Engineer: The site on this target, a ribosomal subunit interface protein from Candidatus Doudnabacteria, mixes charged, polar and greasy side chains across helices, strands and a loop. A nanobody has to cover the greasy parts without leaving buried polar groups short of partners.

The target sequence is: MNITIKTTNFKLTNAIREYVENKLKSLYRHSGKLQIARIELEFLETKHTGEKYRAEATVDAPHAVYRAESTMTDLYASIDTLIPKIVTQIEKNKEKSVSKNRKAQRELKAQQ

The starting nanobody is: EVQLVESGGGLVQAGGSLRLSCVASGISTNFNHAAWYRQPPGNERDWVATIFNDVTTYADSVKGRFTVSRDNAKNTLYLQMNSLEPEDTATYYCWDFDTLIWGQGTLVTVSS

Structure prediction before any mutation:
């Protein structure tokens, strides 16, 4: 799986890179069909909302694209929250695919 | 094969307390990096609390009322919920970051 990390308004340190890559490596072991992960990390500071970190993931698979976003005051909490959101989408897609195949099989049988 | 099984949910009056448990089976996990999420009726699954290397973090809405802990001898993750409010009504899920699996959920209903 190819991983790209873009940071905005703060420095991508080796610690942050290793953290993101380790989490995505675990995700790849879980699914095995993931191809590309694009991670965007952004430090947000405004006079009205204070300091926050936005984390966004876009993960490509052969027949699906999974997206998740989180914004929290802690960068690592924002990154952490992406992973279960992506897994939930992967699992929903598996269920949809299985149901669709069963329906198609029943329809073919009914035509005979 | 790894399963996470939540228990301890139920109906409780506002101001009451509950302790949720999440037991891992089929693999030894110490819940080194684990979290609780909740899904209110008709809503998305929201982050509640995380434990990582004995450091705990909480969503703002539960700080001071909820405590996450673990018992490695029992292979169990806990969520102590105090001063419960009707807005805490949800299905609560545990999540393990090492195995990337969800529990089946346990329903908590807080009545006025």
């Amino acid at each position: 799986m190819n991983i790209t990390i873009k940071t905005t308004n703060f420095k991508l340190t080796n610690a942050i890179r290793e953290y993101v890559e380790n989490k995505l490596k675990s995700l790849y072991r879980h699914s095995g069909k993931l191809q590309i992960a694009r991670i965007e990390l952004e430090f947000l500071e405004t006079k009205h909302t204070g300091e926050k970190y936005r984390a966004e993931a876009t993960v490509d698979a052969p027949h699906a694209v999974y997206r998740a976003e989180s914004t929290m005051t802690d960068l690592y909490a924002s990154i952490d929250t992406l992973i279960p959101k992506i897994v939930t989408q992967i699992e929903k897609n598996k269920e949809k695919s299985v149901s669709k195949n069963r329906k198609a099989q029943r329809e073919l049988k009914a035509q005979q | 094969e790894v399963q996470l099984v939540e228990s301890g949910g139920g109906l409780v009056q506002a101001g009451g307390s509950l302790r949720l448990s999440c037991v891992a089976s089929g693999i030894s996990t110490n819940f080194n990096h684990a979290a609780w999420y909740r899904q209110p009726p008709g809503n998305e699954r929201d982050w509640v609390a995380t434990i990582f290397n004995d450091v705990t973090t909480y969503a703002d809405s539960v700080k001071g009322r909820f405590t996450v802990s673990r018992d490695n001898a029992k292979n169990t993750l806990y969520l102590q919920m105090n001063s419960l409010e009707p807005e805490d009504t949800a299905t609560y899920y545990c999540w393990d970051f090492d195995t990337l699996i969800w529990g089946q959920g346990t329903l908590v209903t807080v009545s006025s």

Analyst: All structures and outcomes here are computed predictions, not laboratory measurements. Numbering is sequential along each chain and follows no antibody scheme.

At the start, the binder's His33 in CDR1 hydrogen bonds to the target's Lys23 and Asp80. In CDR3, Trp95 covers the target's Ile83, Pro84 and Val87, Phe97 meets its Asp80, and Leu100 touches its Ser26, Leu27 and His30. From the framework, Trp47 rests on the target's Met72, Tyr37 and Trp102 meet its Pro84, and Trp102 hydrogen bonds to its Thr88.

Engineer: Each trial changes the best binder so far, the template. What happens with tryptophan in place of Phe97?

Analyst: It ranks lower. Phe97 lies against the target's Asp80, while the variant has no reliable modelled position on the target. The larger ring may not fit.

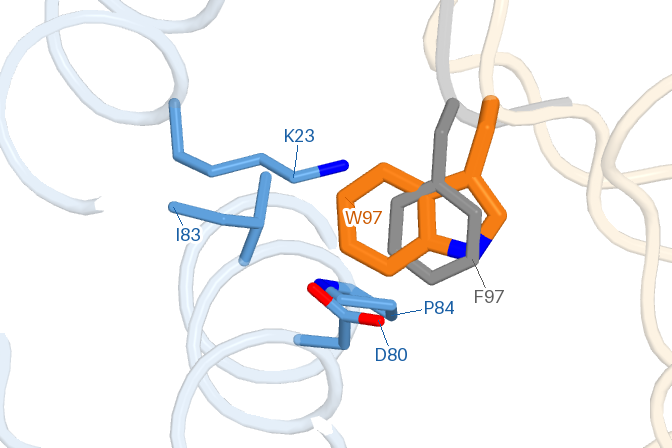
Tryptophan (orange) in place of Phe97 (gray), with target residues Lys23, Asp80, Ile83 and Pro84 in blue. Only one of the repeated predictions is pictured each time, with dashes for its possible hydrogen bonds; the text goes by what most predictions agree on, which may be fewer bonds.

Engineer: And leucine in place of Trp95, with glutamine in place of Phe97?

Analyst: The pair is predicted to be harmful. It removes aromatic rings that cover the target from Asp80 to Val87, and the binder's placement becomes uncertain. Either loss could be responsible.

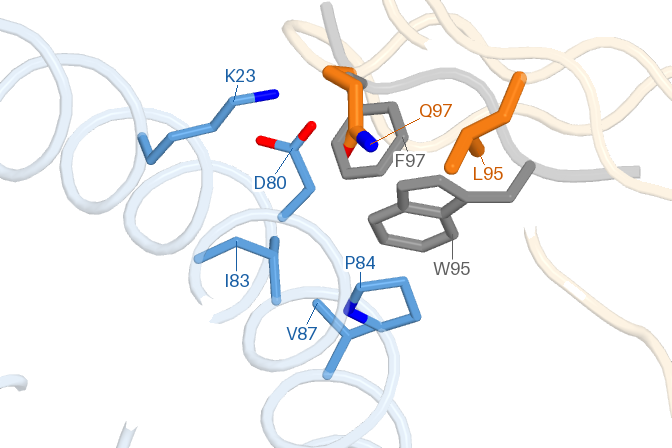
Leucine in place of Trp95 and glutamine in place of Phe97, with the target's Asp80, Ile83, Pro84 and Val87.

Engineer: What about lysine in place of His33 and phenylalanine in place of Leu100?

Analyst: That design comes out behind in the prediction, with no dependable pose. His33 bonds to the target's Lys23 and Asp80, so a lysine might be repelled by the former. Phenylalanine might also crowd the target around Leu27.

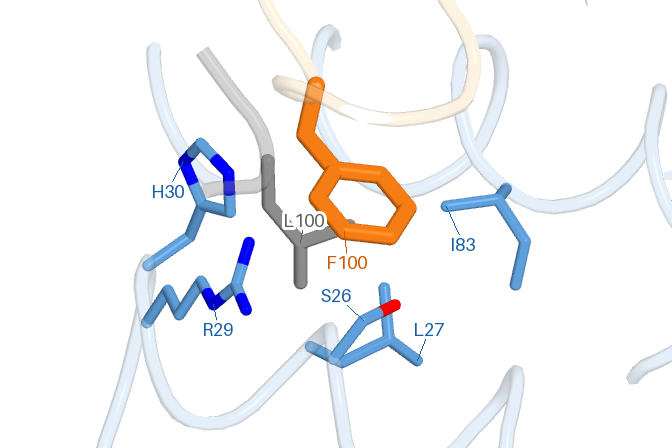
Phenylalanine in place of Leu100, with the target's Ser26, Leu27, Arg29 and His30.

Engineer: Aspartate in place of His33, together with lysine in place of Phe97?

Analyst: These changes are expected to reduce affinity. Both original residues touch the target's Asp80, and the new contacts are unresolved. An acid facing that carboxylate could be unfavorable, as could losing the phenyl ring.

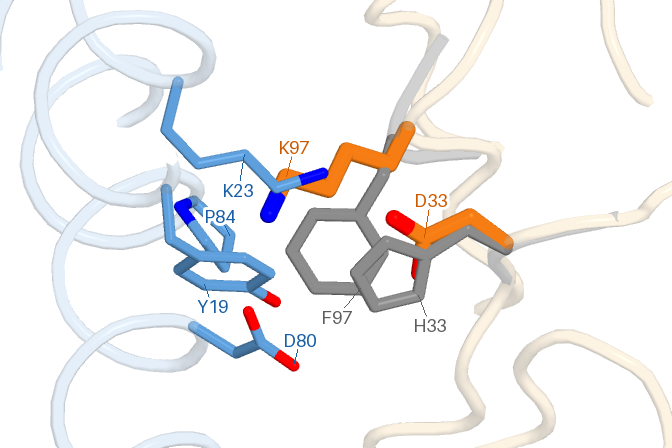
Aspartate in place of His33 and lysine in place of Phe97, overlaid on the earlier pose with the target's Tyr19, Lys23, Asp80 and Pro84.

Engineer: In CDR2, how do tyrosine in place of Thr50 and arginine in place of Thr57 fare?

Analyst: They rank higher, and this design becomes the template. Thr50 only grazes the target's Asp80, whereas Tyr50 hydrogen bonds to it and lies against it and the target's Met72, Ala77 and Thr81. Arg57 reaches Met72, where Thr57 has no lasting contact.

The binder also shifts. Its Asp46 gains a salt bridge to the target's Lys85, its Tyr37 bonds to the backbone of Thr81, and its His33 settles against Asp80. It gives up the links from His33, Trp95 and Leu100 to the target's Lys23, Ile83 and His30, respectively. Tyrosine plausibly fills empty space, but this trial cannot divide the credit.

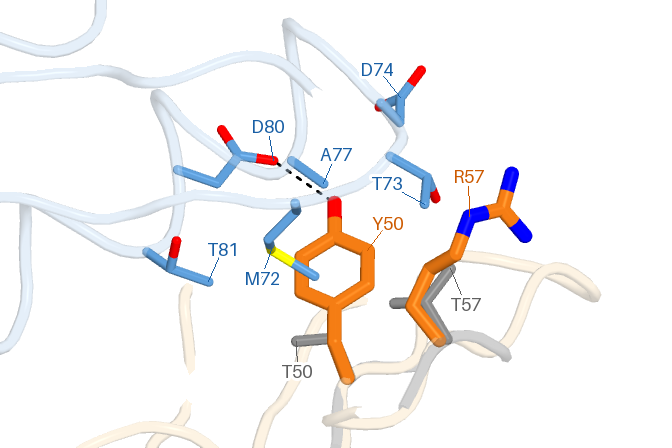
Tyrosine in place of Thr50 and arginine in place of Thr57, with the old binder overlaid on the new pose beside the target's Met72, Ala77, Asp80 and Thr81.

Engineer: From there, methionine in place of Tyr50 and lysine in place of Arg57?

Analyst: The result ranks far lower and has no clear pose. Both old side chains touch the target's Met72, and methionine cannot reproduce tyrosine's hydrogen bond to its Asp80, which may be part of the cost.

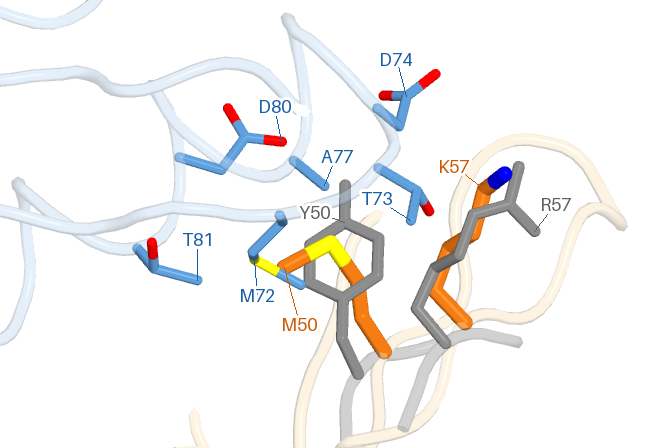
Methionine in place of Tyr50 and lysine in place of Arg57, with the target's Met72, Thr73, Ala77 and Asp80.

Engineer: What does glutamate in place of Arg57 do alone?

Analyst: It is expected to enhance affinity and is carried forward. Glu57 keeps the contact with the target's Met72 and adds its Thr73, hydrogen bonding to both backbone and side chain. A carboxylate can accept bonds from an amide and a hydroxyl, which probably suits this loop better than arginine does.

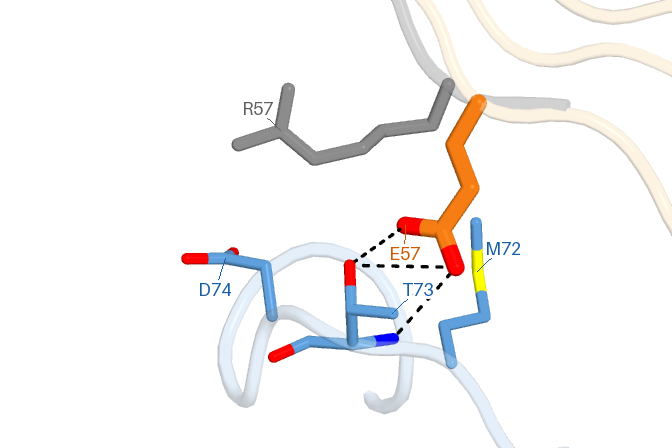
Glutamate in place of Arg57, with the target's Met72, Thr73 and Asp74.

Engineer: Phenylalanine in place of both Tyr50 and Leu100?

Analyst: That is predicted to be strongly deleterious, and no trustworthy pose emerges. Phe50 lacks the hydroxyl that bonds to the target's Asp80. However, Leu100 in this template touches the target's Arg29 and bonds through its own backbone to His30, so that change could matter too.

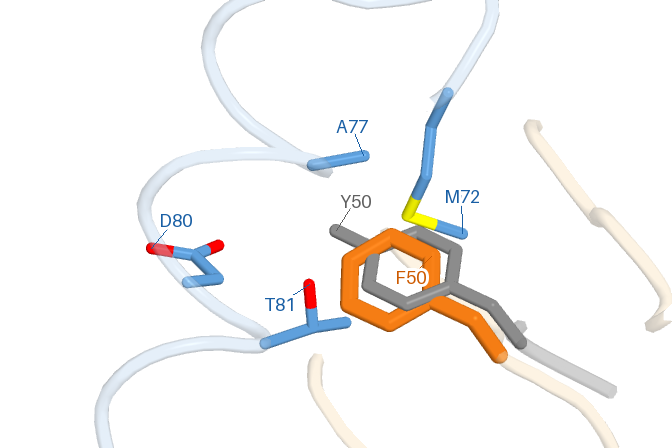
Phenylalanine in place of Tyr50, with the target's Met72, Ala77, Asp80 and Thr81.

Engineer: How about arginine in place of Glu57 and glycine in place of Phe97?

Analyst: The pair comes out far behind in the prediction, leaving the new contacts uncertain. It removes the carboxylate that holds the target's Thr73 and the ring that now covers its Asp80, Thr81 and Pro84. Glycine may also loosen CDR3.

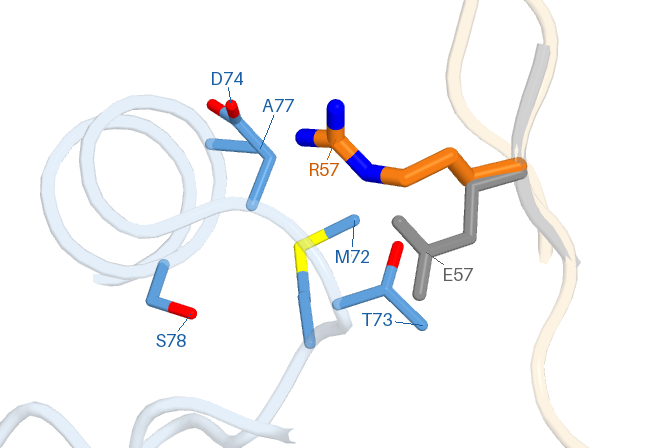
Arginine in place of Glu57, overlaid on the earlier pose with the target's Met72, Thr73 and Asp74.

Engineer: And threonine in place of Tyr50 by itself?

Analyst: This reversion ranks far lower, with no settled pose. It isolates the value of Tyr50: threonine is presumably too short to span the target's Met72, Ala77 and Thr81 while bonding to its Asp80.

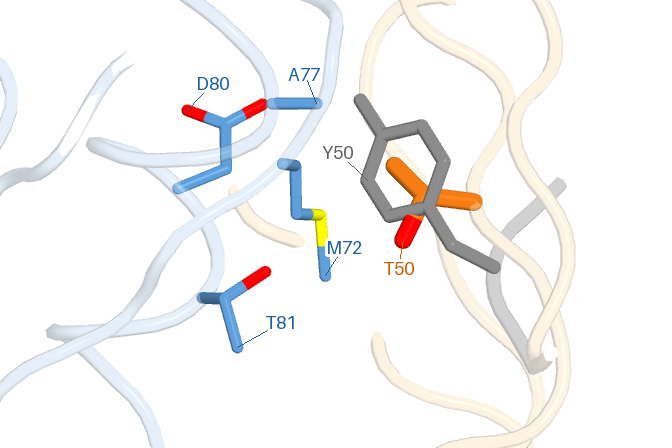
Threonine in place of Tyr50, with the target's Met72, Ala77, Asp80 and Thr81.

Engineer: What of histidine in place of Tyr50?

Analyst: It is expected to reduce affinity sharply, and the binder cannot be placed reliably. Histidine is aromatic and can hydrogen bond, but may lack tyrosine's reach to the target's Asp80.

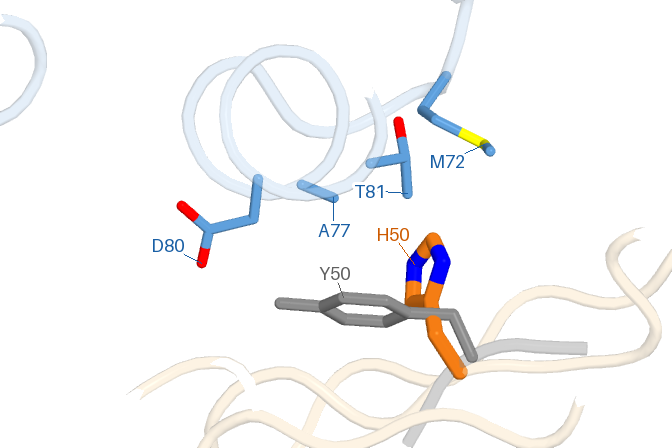
Histidine in place of Tyr50, beside the target's Met72, Ala77, Asp80 and Thr81.

Engineer: Glutamine in place of Tyr50, with valine in place of Trp95?

Analyst: Together they are predicted to be very harmful. The binder loses the tyrosine bonded to the target's Asp80 and the ring over its Pro84 and Val87. Smaller side chains may leave gaps, though no firm pose shows this.

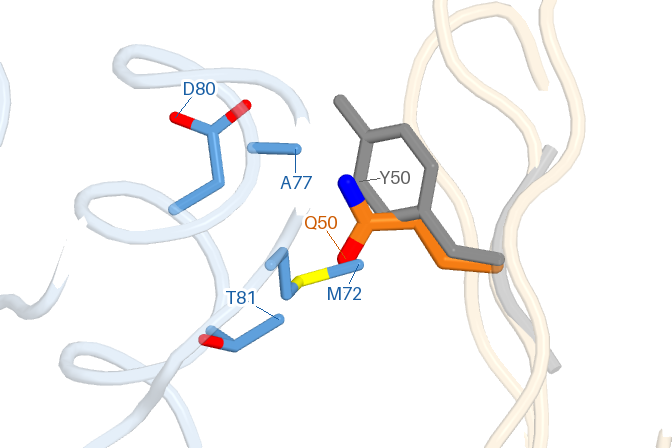
Glutamine in place of Tyr50, with the target's Met72, Ala77, Asp80 and Thr81.

Engineer: Suppose threonine in place of Tyr50 comes with aspartate in place of Val55?

Analyst: That ranks far lower, again without a reliable pose. Val55 has no consistent contact with the target. Losing Tyr50 is already costly alone, so this shows only that aspartate does not rescue it.

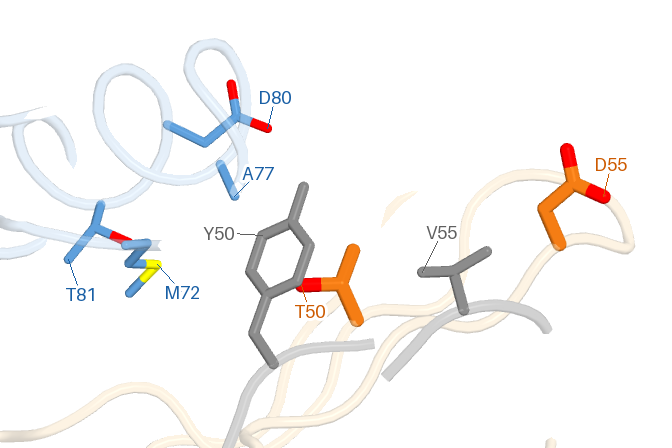
Threonine in place of Tyr50 and aspartate in place of Val55, with the target's Met72, Ala77, Asp80 and Thr81.

Engineer: What about asparagine in place of Phe52 and tyrosine in place of Trp95?

Analyst: The pair is predicted to be beneficial, and both join the template. Neither residue at binder position 52 makes steady contact. Tyr95 keeps the target's Pro84 but loses its Val87, and the binder's Leu100 loses its backbone bond to the target's His30. The contacts do not explain the gain, and neither change can be credited alone.

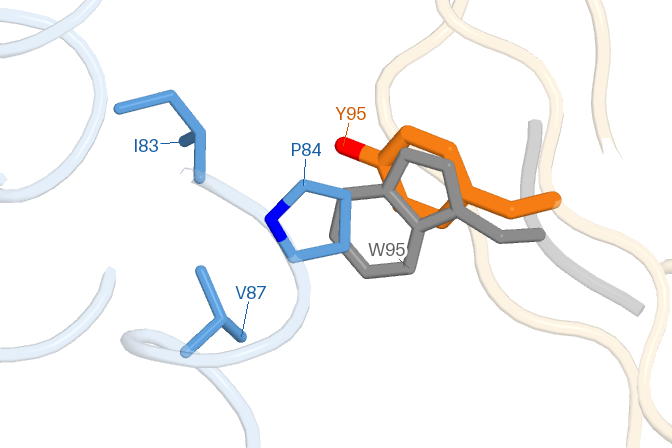
Tyrosine in place of Trp95, with the target's Ile83, Pro84 and Val87.

Engineer: Arginine in place of Glu57, with leucine in place of Phe97?

Analyst: This design comes out far behind in the prediction, and its placement is unclear. Losing glutamate's bonds to the target's Thr73 and the ring over its Asp80, Thr81 and Pro84 could both contribute.

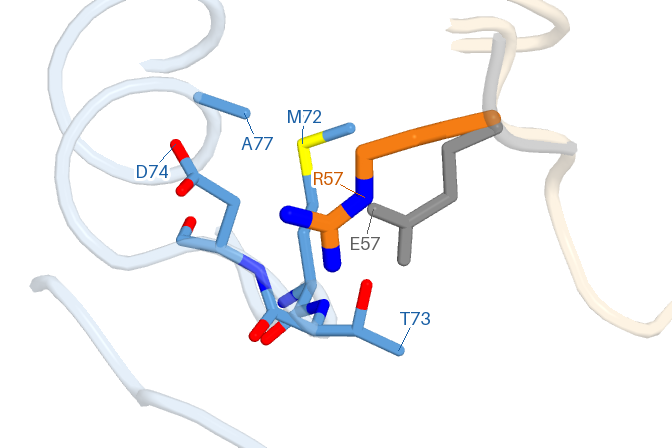
Arginine in place of Glu57, laid onto the earlier pose with the target's Met72, Thr73, Asp74 and Ala77.

Engineer: And leucine in place of Phe97 alone?

Analyst: It is predicted to be strongly deleterious, with no convincing pose. Hydrophobicity alone seems insufficient here. A flat phenyl ring may fit the target's Asp80, Thr81 and Pro84 better than a branched chain.

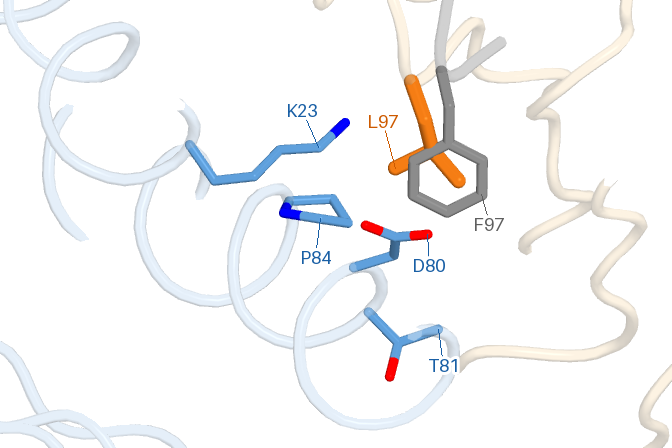
Leucine in place of Phe97, with the target's Lys23, Asp80, Thr81 and Pro84.

Engineer: How do histidine in place of Thr29 and arginine in place of Glu57 fare?

Analyst: They rank far lower. Binder position 29 has no steady contact either way. Arg57 still touches the target's Met72 and bonds to its Thr73, but loses the backbone bond and close fit there. The binder's Tyr37 also leaves the target's Lys85. A poorer hold on the loop is a likely cause, though His29 may contribute.

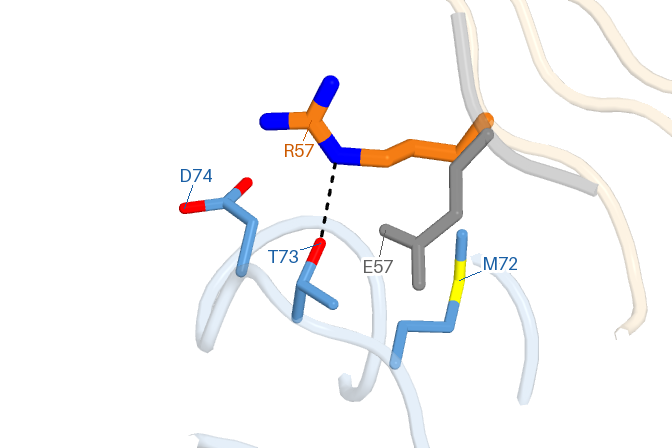
Arginine in place of Glu57, with the target's Met72, Thr73 and Asp74.

Engineer: What about leucine in place of both Phe97 and Thr99?

Analyst: That is expected to reduce affinity greatly, so the template stands. Thr99 only brushes the target's Arg29, while the backbone of Leu99 hydrogen bonds to it. Leu97 keeps the target's Asp80 and Pro84 but misses its Thr81, and the binder's Tyr37 loses Lys85. The new bond apparently cannot make up for the missing ring.

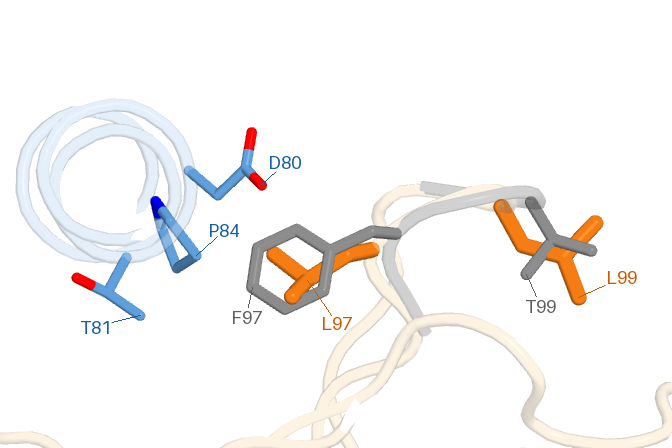
Leucine in place of Phe97 and Thr99, with the target's Asp80, Thr81 and Pro84.

Engineer: Which design is best overall?

Analyst: The one carrying Tyr50, Asn52, Glu57 and Tyr95. It ranks far higher than the start, and its interface is predicted with confidence.

Its sequence is: EVQLVESGGGLVQAGGSLRLSCVASGISTNFNHAAWYRQPPGNERDWVAYINNDVTEYADSVKGRFTVSRDNAKNTLYLQMNSLEPEDTATYYCYDFDTLIWGQGTLVTVSS

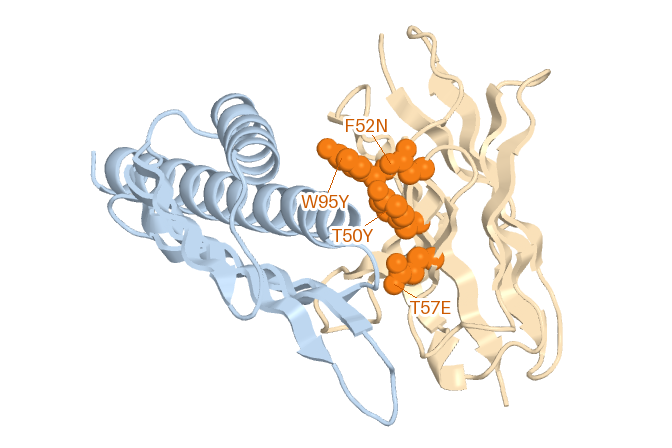
The final complex, with the target pale blue, the binder pale orange and side chains that differ from the start as orange spheres.

Engineer: So what does this target want from a binder?

Analyst: The predictions favor covering the target's Met72 and its helix from Ala77 to Lys85 while pairing the nearby polar groups. On the binder, the clearest preferences are tyrosine at 50, whose ring fills space and whose hydroxyl reaches the target's Asp80; glutamate at 57, accepting hydrogen bonds from the target's Thr73; and phenylalanine at 97, lying against the helix.

Around these, the binder's Tyr37, Tyr95 and Trp102 surround the target's Pro84, its Trp47 covers Met72 and Thr81, and its His33 bonds to Asp80. Its Asp46 and Asp60 form salt bridges with the target's Lys85 and Lys52, respectively. These supporting roles come from modelled contacts, and Tyr95 is favored only as a pair with Asn52.

The predictions argue against shorter side chains at 50, a return to arginine at 57, and either a bulkier ring or leucine at 97.